The target was a protein from Sphingomonadales annotated as an antibiotic biosynthesis monooxygenase. Its binding site spanned helices, strands and loops, mixing hydrophobic patches with charged side chains. The binder was an antibody Fv, with each chain numbered sequentially rather than by an antibody convention. All structures and binding effects here were computed, not measured.

Target sequence: MSALLLITGTIQLPAEKLPEARAAMAEMIRASRAEPGCLHYSYAQDILVPDIIHVTEKWASADALAVHFASDHIVQWRRTWADLGISDRDLTLYEISSHRPT

Starting heavy (VH) and light (VL) chains: VH: QVHLVQSGSELKKPGASVKVSCKASGYAVKKRPTKWVRQAPGQGLEWMGWIFGLIGVTAYAQGFTGRFVFSLDTSVDTAFLEISSLKTEDTGIYYCATKVPNYNNRDYYGPRSKMVWGRGTLVTVSS VL: QSVLTQPPSASGTPGQSVNISCSGSSSKFKNLKIYWYQQLPGTAPKLLIYRNNKRPSGVPDRFSGSKSDTSASLAISGLRSEDEADYYCATPEAIIDGPLFGGGTKLTVL

Predicted complex (target, then binder):
Amino acid sequence: MSALLLITGTIQLPAEKLPEARAAMAEMIRASRAEPGCLHYSYAQDILVPDIIHVTEKWASADALAVHFASDHIVQWRRTWADLGISDRDLTLYEISSHRPT
Amino acid sequence: QVHLVQSGSELKKPGASVKVSCKASGYAVKKRPTKWVRQAPGQGLEWMGWIFGLIGVTAYAQGFTGRFVFSLDTSVDTAFLEISSLKTEDTGIYYCATKVPNYNNRDYYGPRSKMVWGRGTLVTVSS
Amino acid sequence: QSVLTQPPSASGTPGQSVNISCSGSSSKFKNLKIYWYQQLPGTAPKLLIYRNNKRPSGVPDRFSGSKSDTSASLAISGLRSEDEADYYCATPEAIIDGPLFGGGTKLTVL
């Protein structure tokens, strides 16, 4: 059984740009969730600091994540960053040794 | 303590190859991205790309997608930059770098990581 | 593609203040968060300022940053001889792309 990979952290998106960014964010999420081995993919705006977007991803394997990094939708997503003012990618990858529902 | 130990200066002729090493100390080299930066004489810094062994990803910045090859030797926890068909404009200092956790940042929403740099390797290409 | 332009040099005297500018030629510059790095002679770059105006732990408050829609500025007050270095502004790191750096400003302390 392959180890699960968890990616969590933040990116910066000016809060005033969120309405403009919503369609591109939604497309990135939908396309990523359709990938084989994507177990979770979400963006969430921070309640206290609205410029912060929390990123959570779960991947079934390193191979699945490698395919994600090479995907067309990640290329299209990163191309929107300059126009939307997205910056400060601060994500960490965790190798999960065990997991269970609580 | 995480740190990076780079190989010494290289003097090469045009057309030759060079392989710069970057030994990871305090962690397994495949477990974190190794990033490469060039600094030509009297010029600014240029991001070259990165390699992340855990997920098998290698990415090169525009302008570095030909003669420049990143690789790892996990048996000795060392990253390598190989430059083939050297040109005089390849002369410069080549840095490797990685990110480490930084949980003592006073900004609660500030970066959770910081860069750790090698000391650089001078590569001189002249006839 | 040097999207960030810096003066090649700046100078000041001990105890005074100096500003180092960084401007972008693109309309996208207003959306960028600017980072500043110090490179002492013979050493690797060190982060001084992130997100336009924030200091990492360990960076003295005499280093400060500011940003407008068209330019960014690094201010160094209480100038010291050890501040003689190259200073770079940079764009943030992206998904698989690293930062783009300005051309650098050589600061001389007279």

At the start, the heavy chain reached the target's helical Ala62, Leu65 and Phe69, its strand residue Glu95 and a patch around Val49. The light chain covered the target from about Arg78 to Arg89. Each trial was made on the baseline, the best design up to that point.

## Trial 1: Heavy F52L + light N31A

Heavy Phe52 in CDR-H2 only grazed target Leu93, while light Asn31 in CDR-L1 hydrogen-bonded to the Asp83 backbone and lay against Gly85. The pair was predicted to diminish binding and was dropped. Leu52 found no steady partner, and Ala31 kept only Gly85. Alanine's side chain cannot hydrogen-bond, a plausible cost, though either replacement could have been responsible.

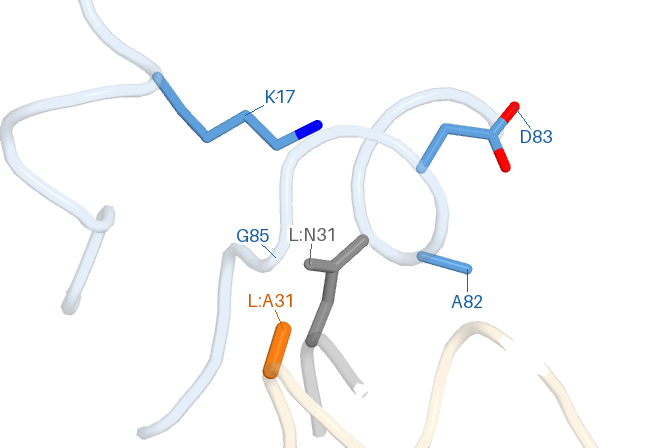
Light N31A near target Asp83 and Gly85, with the old side chain gray, the new one orange and target residues blue. Dashes in these pictures mark polar contacts in a single prediction; the description keeps to bonds found in a majority of the models.

## Trial 2: Heavy L54Y + light P92K

Heavy Leu54 in CDR-H2 rested against target Glu95, and light Pro92 in CDR-L3 against Ser87. Predicted binding barely moved, so the baseline stayed. Tyr54 reached Leu5 and Leu93 and hydrogen-bonded to Glu95, while Lys92 met Asp88 and bonded to the Arg89 backbone. Light Asn31 lost its hydrogen bond, perhaps offsetting those gains.

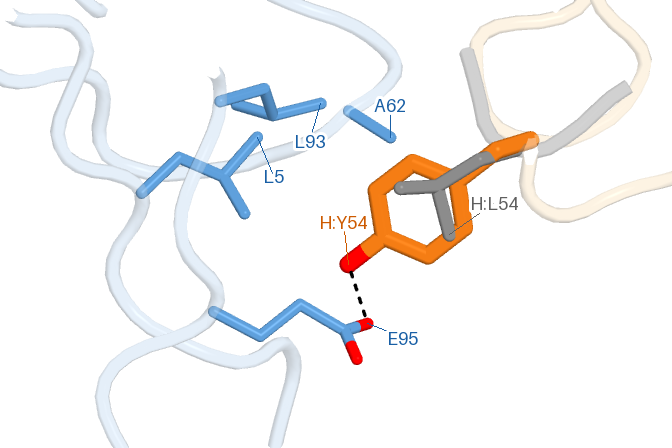
Heavy L54Y beside target Leu5, Leu93 and Glu95.

## Trial 3: Light K33Q + R51E

Lys33 in CDR-L1 hydrogen-bonded to target Gln12. Arg51 in CDR-L2 touched Gln12 too and formed a salt bridge with Asp88. The replacements were predicted to leave binding about the same and were not kept. Gln33 moved against Gly85 and Ser87, and Glu51 put a negative charge near Asp88. New contacts elsewhere, including a hydrogen bond from heavy Ser113 to target Asp90, may have compensated.

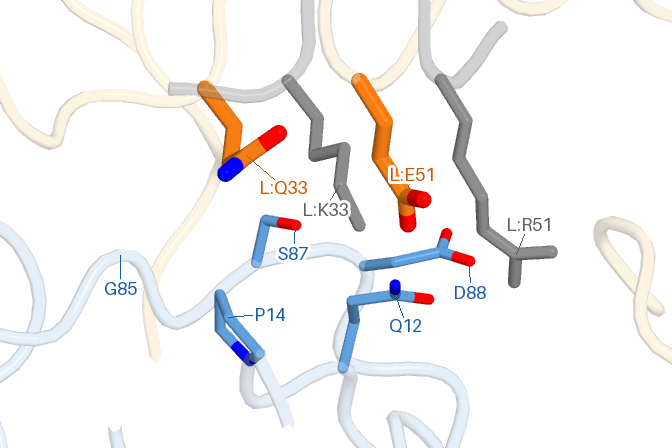
Light R51E and K33Q near target Gln12, Ser87 and Asp88.

## Trial 4: Heavy L54V + light R51L

Heavy Leu54 leaned on target Glu95, and light Arg51 paired with Asp88. With no real change in predicted binding, the baseline held. The shorter Val54 only skimmed the target. Leu51 still touched Gln12 and Asp88, suggesting that the salt bridge was dispensable in this setting.

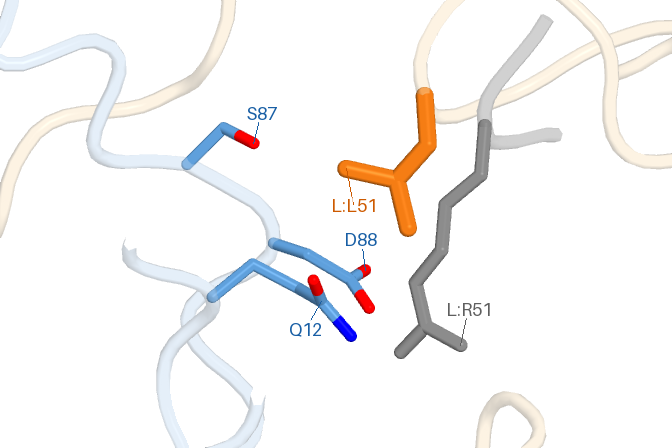
Light R51L beside target Gln12 and Asp88.

## Trial 5: Heavy L54F + light I34V

Heavy Leu54 had target Glu95 as its partner, whereas light Ile34 in CDR-L1 had no steady contact. Together the replacements were predicted to boost binding, and both entered the baseline.

Phe54 spread across target Leu5, Leu93 and Glu95, a largely hydrophobic strand surface that should suit an aromatic ring. Val34 stayed off the target, but light Ala94 gained a backbone hydrogen bond to Arg78. The ring is an appealing explanation, yet tyrosine had reached the same residues without a net gain, and an indirect effect of Val34 remained possible.

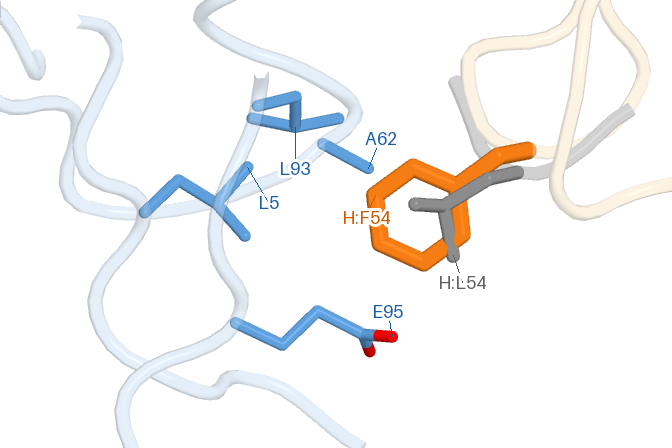
Heavy L54F with target Leu5, Leu93 and Glu95.

## Trial 6: Heavy F54K + K99D

Phe54 covered target Leu5, Leu93 and Glu95, while Lys99 in CDR-H3 just brushed Arg89. This combination was predicted to diminish binding sharply and was discarded. The pose shifted: Lys54 made a backbone hydrogen bond to Asp63, Asp99 had no steady partner, and heavy Ile55 lost Leu65 and Phe69. A charge at position 54 may have unseated CDR-H2 from its hydrophobic footing.

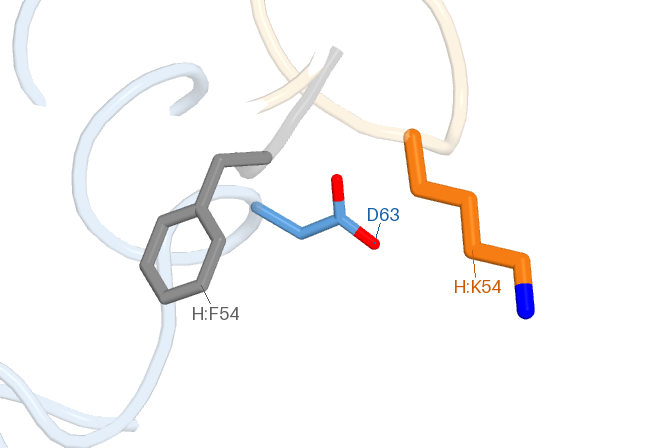
Heavy F54K near target Asp63, with the old binder overlaid on the new pose.

## Trial 7: Light A94W + I95D

Both CDR-L3 residues touched target Arg78, and Ala94 also bonded to it through the backbone and contacted Trp81. Binding was predicted to hold steady, and neither replacement was kept. Trp94 lay against Trp81 and Ala82, and Asp95 formed a salt bridge with Arg78. Light Asp97 lost its bridge to Arg89, so one charge pair may simply have replaced another.

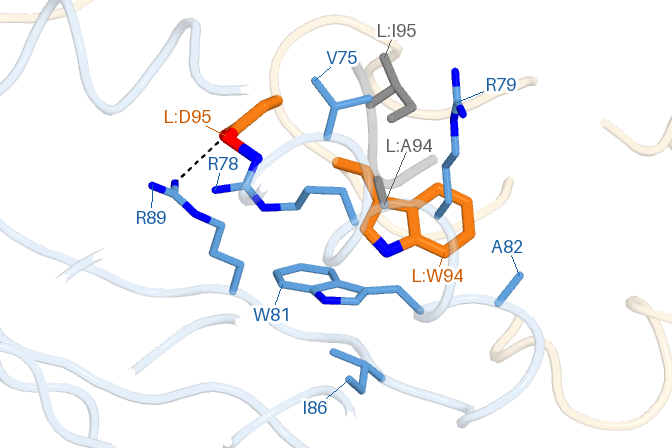
Light A94W and I95D around target Arg78, Trp81 and Ala82.

## Trial 8: Heavy S113R + light I95D

Heavy Ser113 in CDR-H3 hardly reached target Asp90, and light Ile95 sat against Arg78. The result was a steep fall in predicted binding, leaving the baseline in place. Arg113 formed a salt bridge with Asp90 and hydrogen bonds to Thr92 and the Leu91 backbone, while Asp95 bridged Arg78 and Arg89. However, heavy Arg112 and light Ala94 lost their backbone hydrogen bonds, which may have mattered more than the added charge pairs.

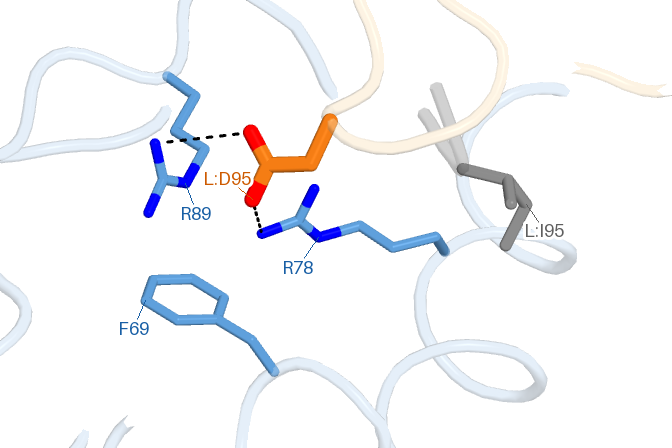
Light I95D near target Arg78 and Arg89, with the old binder overlaid on the new pose.

## Trial 9: Light A94V + I95V

Ala94 contacted target Trp81 and made a backbone hydrogen bond to Arg78, which Ile95 also touched. The valines were predicted to diminish binding and were set aside. Val94 kept only Trp81, and Val95 scarcely reached Arg78. Loosening the hold on this helix, with no new salt bridge in exchange, probably contributed.

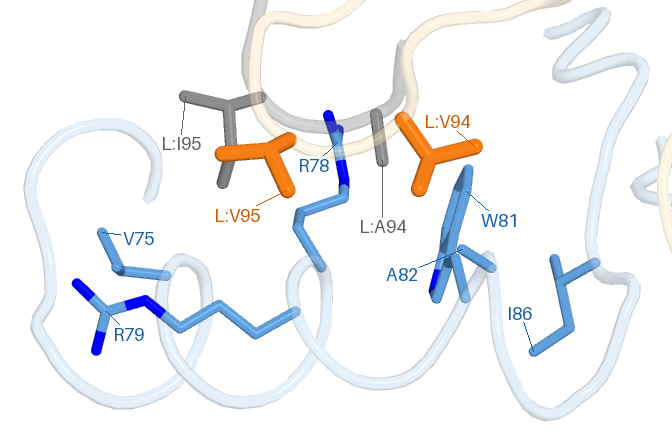
Light A94V and I95V beside target Arg78 and Trp81.

## Trial 10: Heavy V57A + light Y35N

Heavy Val57 in CDR-H2 touched target Ala66, and light Tyr35 in CDR-L1 hydrogen-bonded to Asp88. Predicted binding was essentially unchanged, as was the baseline. Neither smaller side chain held a steady contact, suggesting that the originals contributed little.

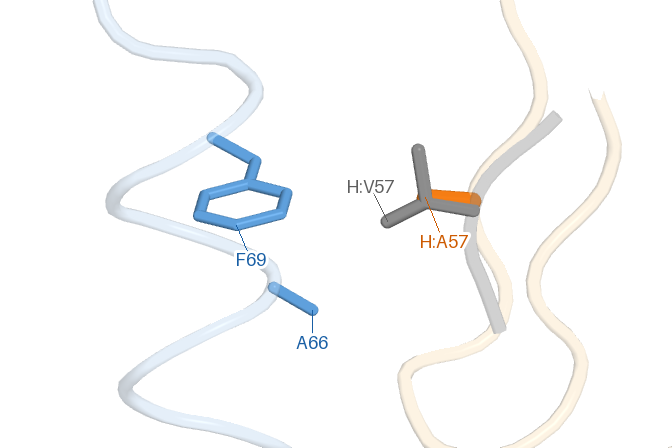
Heavy V57A near target Ala66 and Phe69.

## Trial 11: Heavy F52Y + light A94W

Heavy Phe52 now rested on target Leu93, and light Ala94 on Arg78 and Trp81. This pair made little difference to predicted binding and was not adopted. Trp94 kept the backbone bond to Arg78 and extended to Ile86, Ser87 and Arg89, while Tyr52 largely withdrew from Leu93. The effects may have cancelled, though neither trial with Trp94 showed a benefit from its bulk.

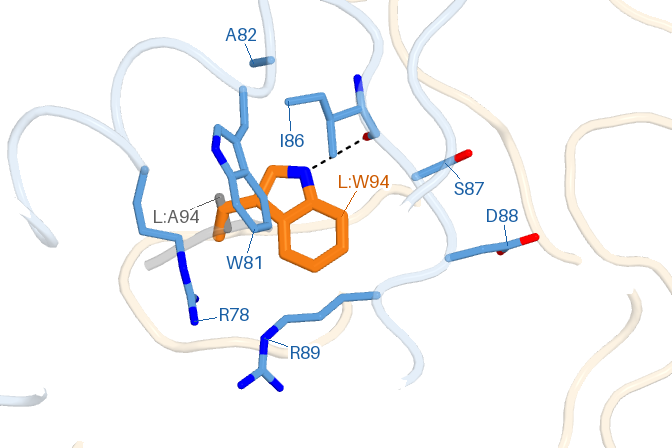
Light A94W among target Arg78, Trp81, Ile86 and Arg89.

## Trial 12: Heavy F54R + light L32E

Heavy Phe54 lay over target Leu5, Leu93 and Glu95, and light Leu32 in CDR-L1 touched Ala82. These replacements were predicted to diminish binding greatly, so the baseline remained. Arg54 formed a salt bridge with Asp63, and Glu32 nearly lost Ala82. As with Lys54, heavy Ile55 left Leu65 and Phe69, strengthening the inference that a positive charge here draws the loop out of place.

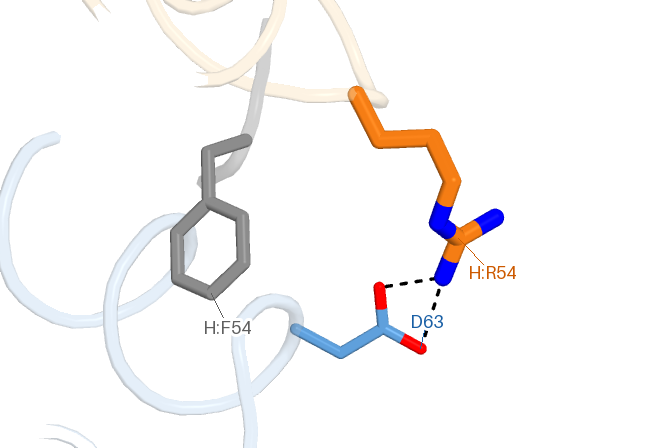
Heavy F54R near target Asp63, with the old binder overlaid on the new pose.

## Trial 13: Light P92L + I95L

Pro92 by now only grazed target Ser87, while Ile95 contacted Arg78. The leucines were predicted to boost binding, and both joined the baseline. Leu92 settled against Trp81 and Leu95 against Val75, and light Asn31, Lys33 and Tyr35 gained contacts too. Matching hydrophobic side chains to the helix's hydrophobic residues likely helped, although neither leucine was tested alone.

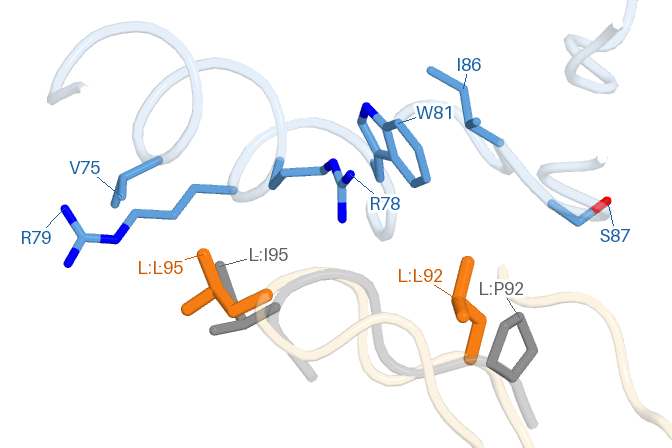
Light P92L and I95L beside target Val75 and Trp81.

## Trial 14: Light R51L + D97T

Arg51 formed a salt bridge with target Asp88, and Asp97 in CDR-L3 formed one with Arg89. Predicted binding dropped heavily, and the pair was rejected. Leu51 still touched Gln12 and Asp88, Thr97 had no steady partner, and several CDR-L1 contacts slipped. Since R51L had been tolerated earlier, the cost may have come from Thr97 or from losing both bridges together.

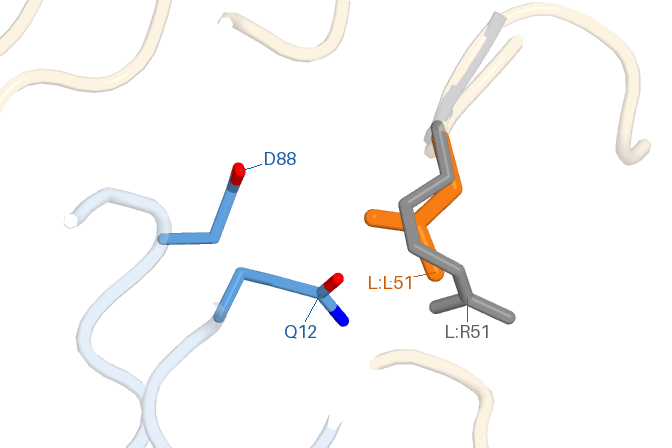
Light R51L near target Gln12 and Asp88, with the old binder overlaid on the new pose.

## Trial 15: Heavy G110S + light N31F

Heavy Gly110 in CDR-H3 skimmed target Asp90, while light Asn31 touched Asp83 and hydrogen-bonded to its backbone. The replacements were predicted to diminish binding and went no further. Ser110 stayed marginal, and Phe31 turned to Lys17. Like alanine, phenylalanine could not supply the bond to Asp83, a likely part of the cost.

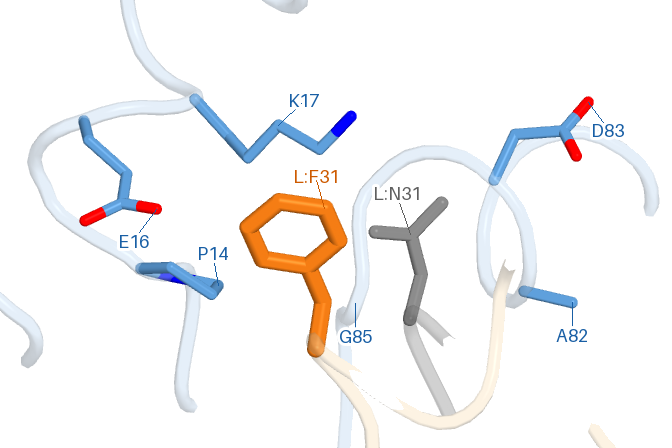
Light N31F near target Lys17 and Asp83.

## Trial 16: Heavy I55E + light L92E

Heavy Ile55 in CDR-H2 nestled among target Ala62, Leu65 and Phe69, and light Leu92 lay against Trp81. The glutamates were predicted to diminish binding severely and were dropped. Glu55 ended up near the like-charged Asp63, and Glu92 made no steady contact. Hydrophobic packing was lost at both sites, and charge repulsion probably added to the penalty.

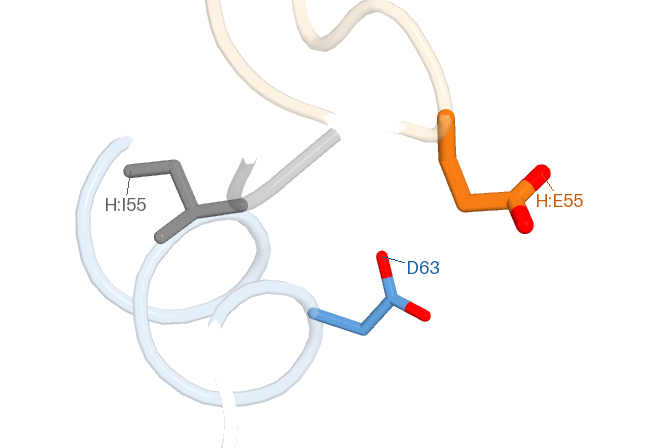
Heavy I55E near target Asp63, with the old binder overlaid on the new pose.

## Trial 17: Heavy Y109R + light D97N

Heavy Tyr109 in CDR-H3 contacted target Asp46, Val49 and Ile52, and light Asp97 bridged to Arg89. Binding was predicted to stay much the same, and the baseline stood. Arg109 had no steady contact and Asn97 only brushed Arg78 and Arg89, but heavy Tyr108 gained Thr10, Ile52 and His54 on the target, perhaps compensating. The Asp97 bridge thus appeared dispensable while light Arg51 remained.

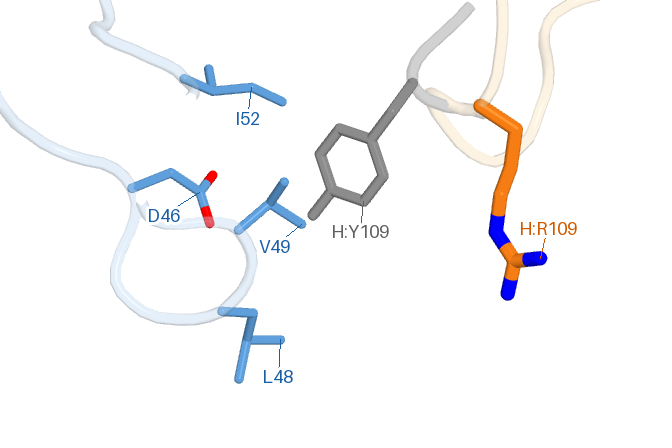
Heavy Y109R near target Asp46, Val49 and Ile52.

## What the predictions favor

The best design came from trial 13 and carried heavy L54F with light I34V + P92L + I95L. It was predicted to bind far better than the start, with a confidently modelled interface.

Final sequences: VH: QVHLVQSGSELKKPGASVKVSCKASGYAVKKRPTKWVRQAPGQGLEWMGWIFGFIGVTAYAQGFTGRFVFSLDTSVDTAFLEISSLKTEDTGIYYCATKVPNYNNRDYYGPRSKMVWGRGTLVTVSS VL: QSVLTQPPSASGTPGQSVNISCSGSSSKFKNLKVYWYQQLPGTAPKLLIYRNNKRPSGVPDRFSGSKSDTSASLAISGLRSEDEADYYCATLEALIDGPLFGGGTKLTVL

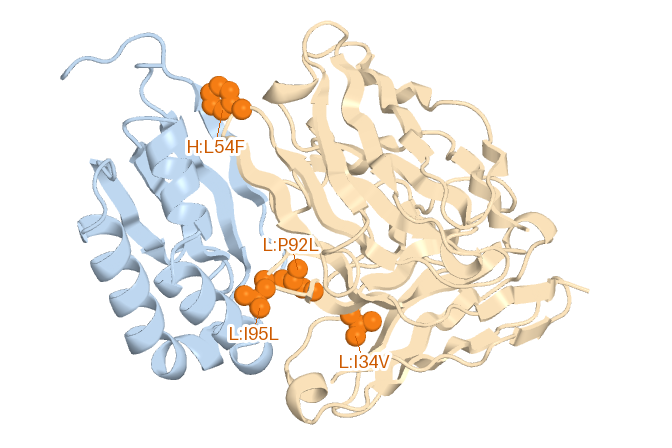
The whole final complex, with the target pale blue, the binder pale orange and side chains that differ from the start as orange spheres.

Because replacements came in pairs, the preferences at single positions remain inferences. The predictions favored hydrophobic side chains at heavy Phe54 over target Leu5 and Leu93, at heavy Ile55 against Ala62, Leu65 and Phe69, and at light Leu92 and Leu95 against Trp81 and Val75. They also favored keeping hydrogen bonds involving the backbone: light Asn31 to target Asp83, light Ala94 to Arg78, and heavy Arg112 to Asp90. Heavy Val57 and Tyr109 and light Tyr35 looked more forgiving.

The predictions argued against a positive charge at heavy 54, glutamates at heavy 55 and light 92, and removing the light Arg51 and Asp97 salt bridges together. Above all, they favored covering the target's hydrophobic patches, and never rewarded a new salt bridge that came at the expense of existing packing or backbone bonds.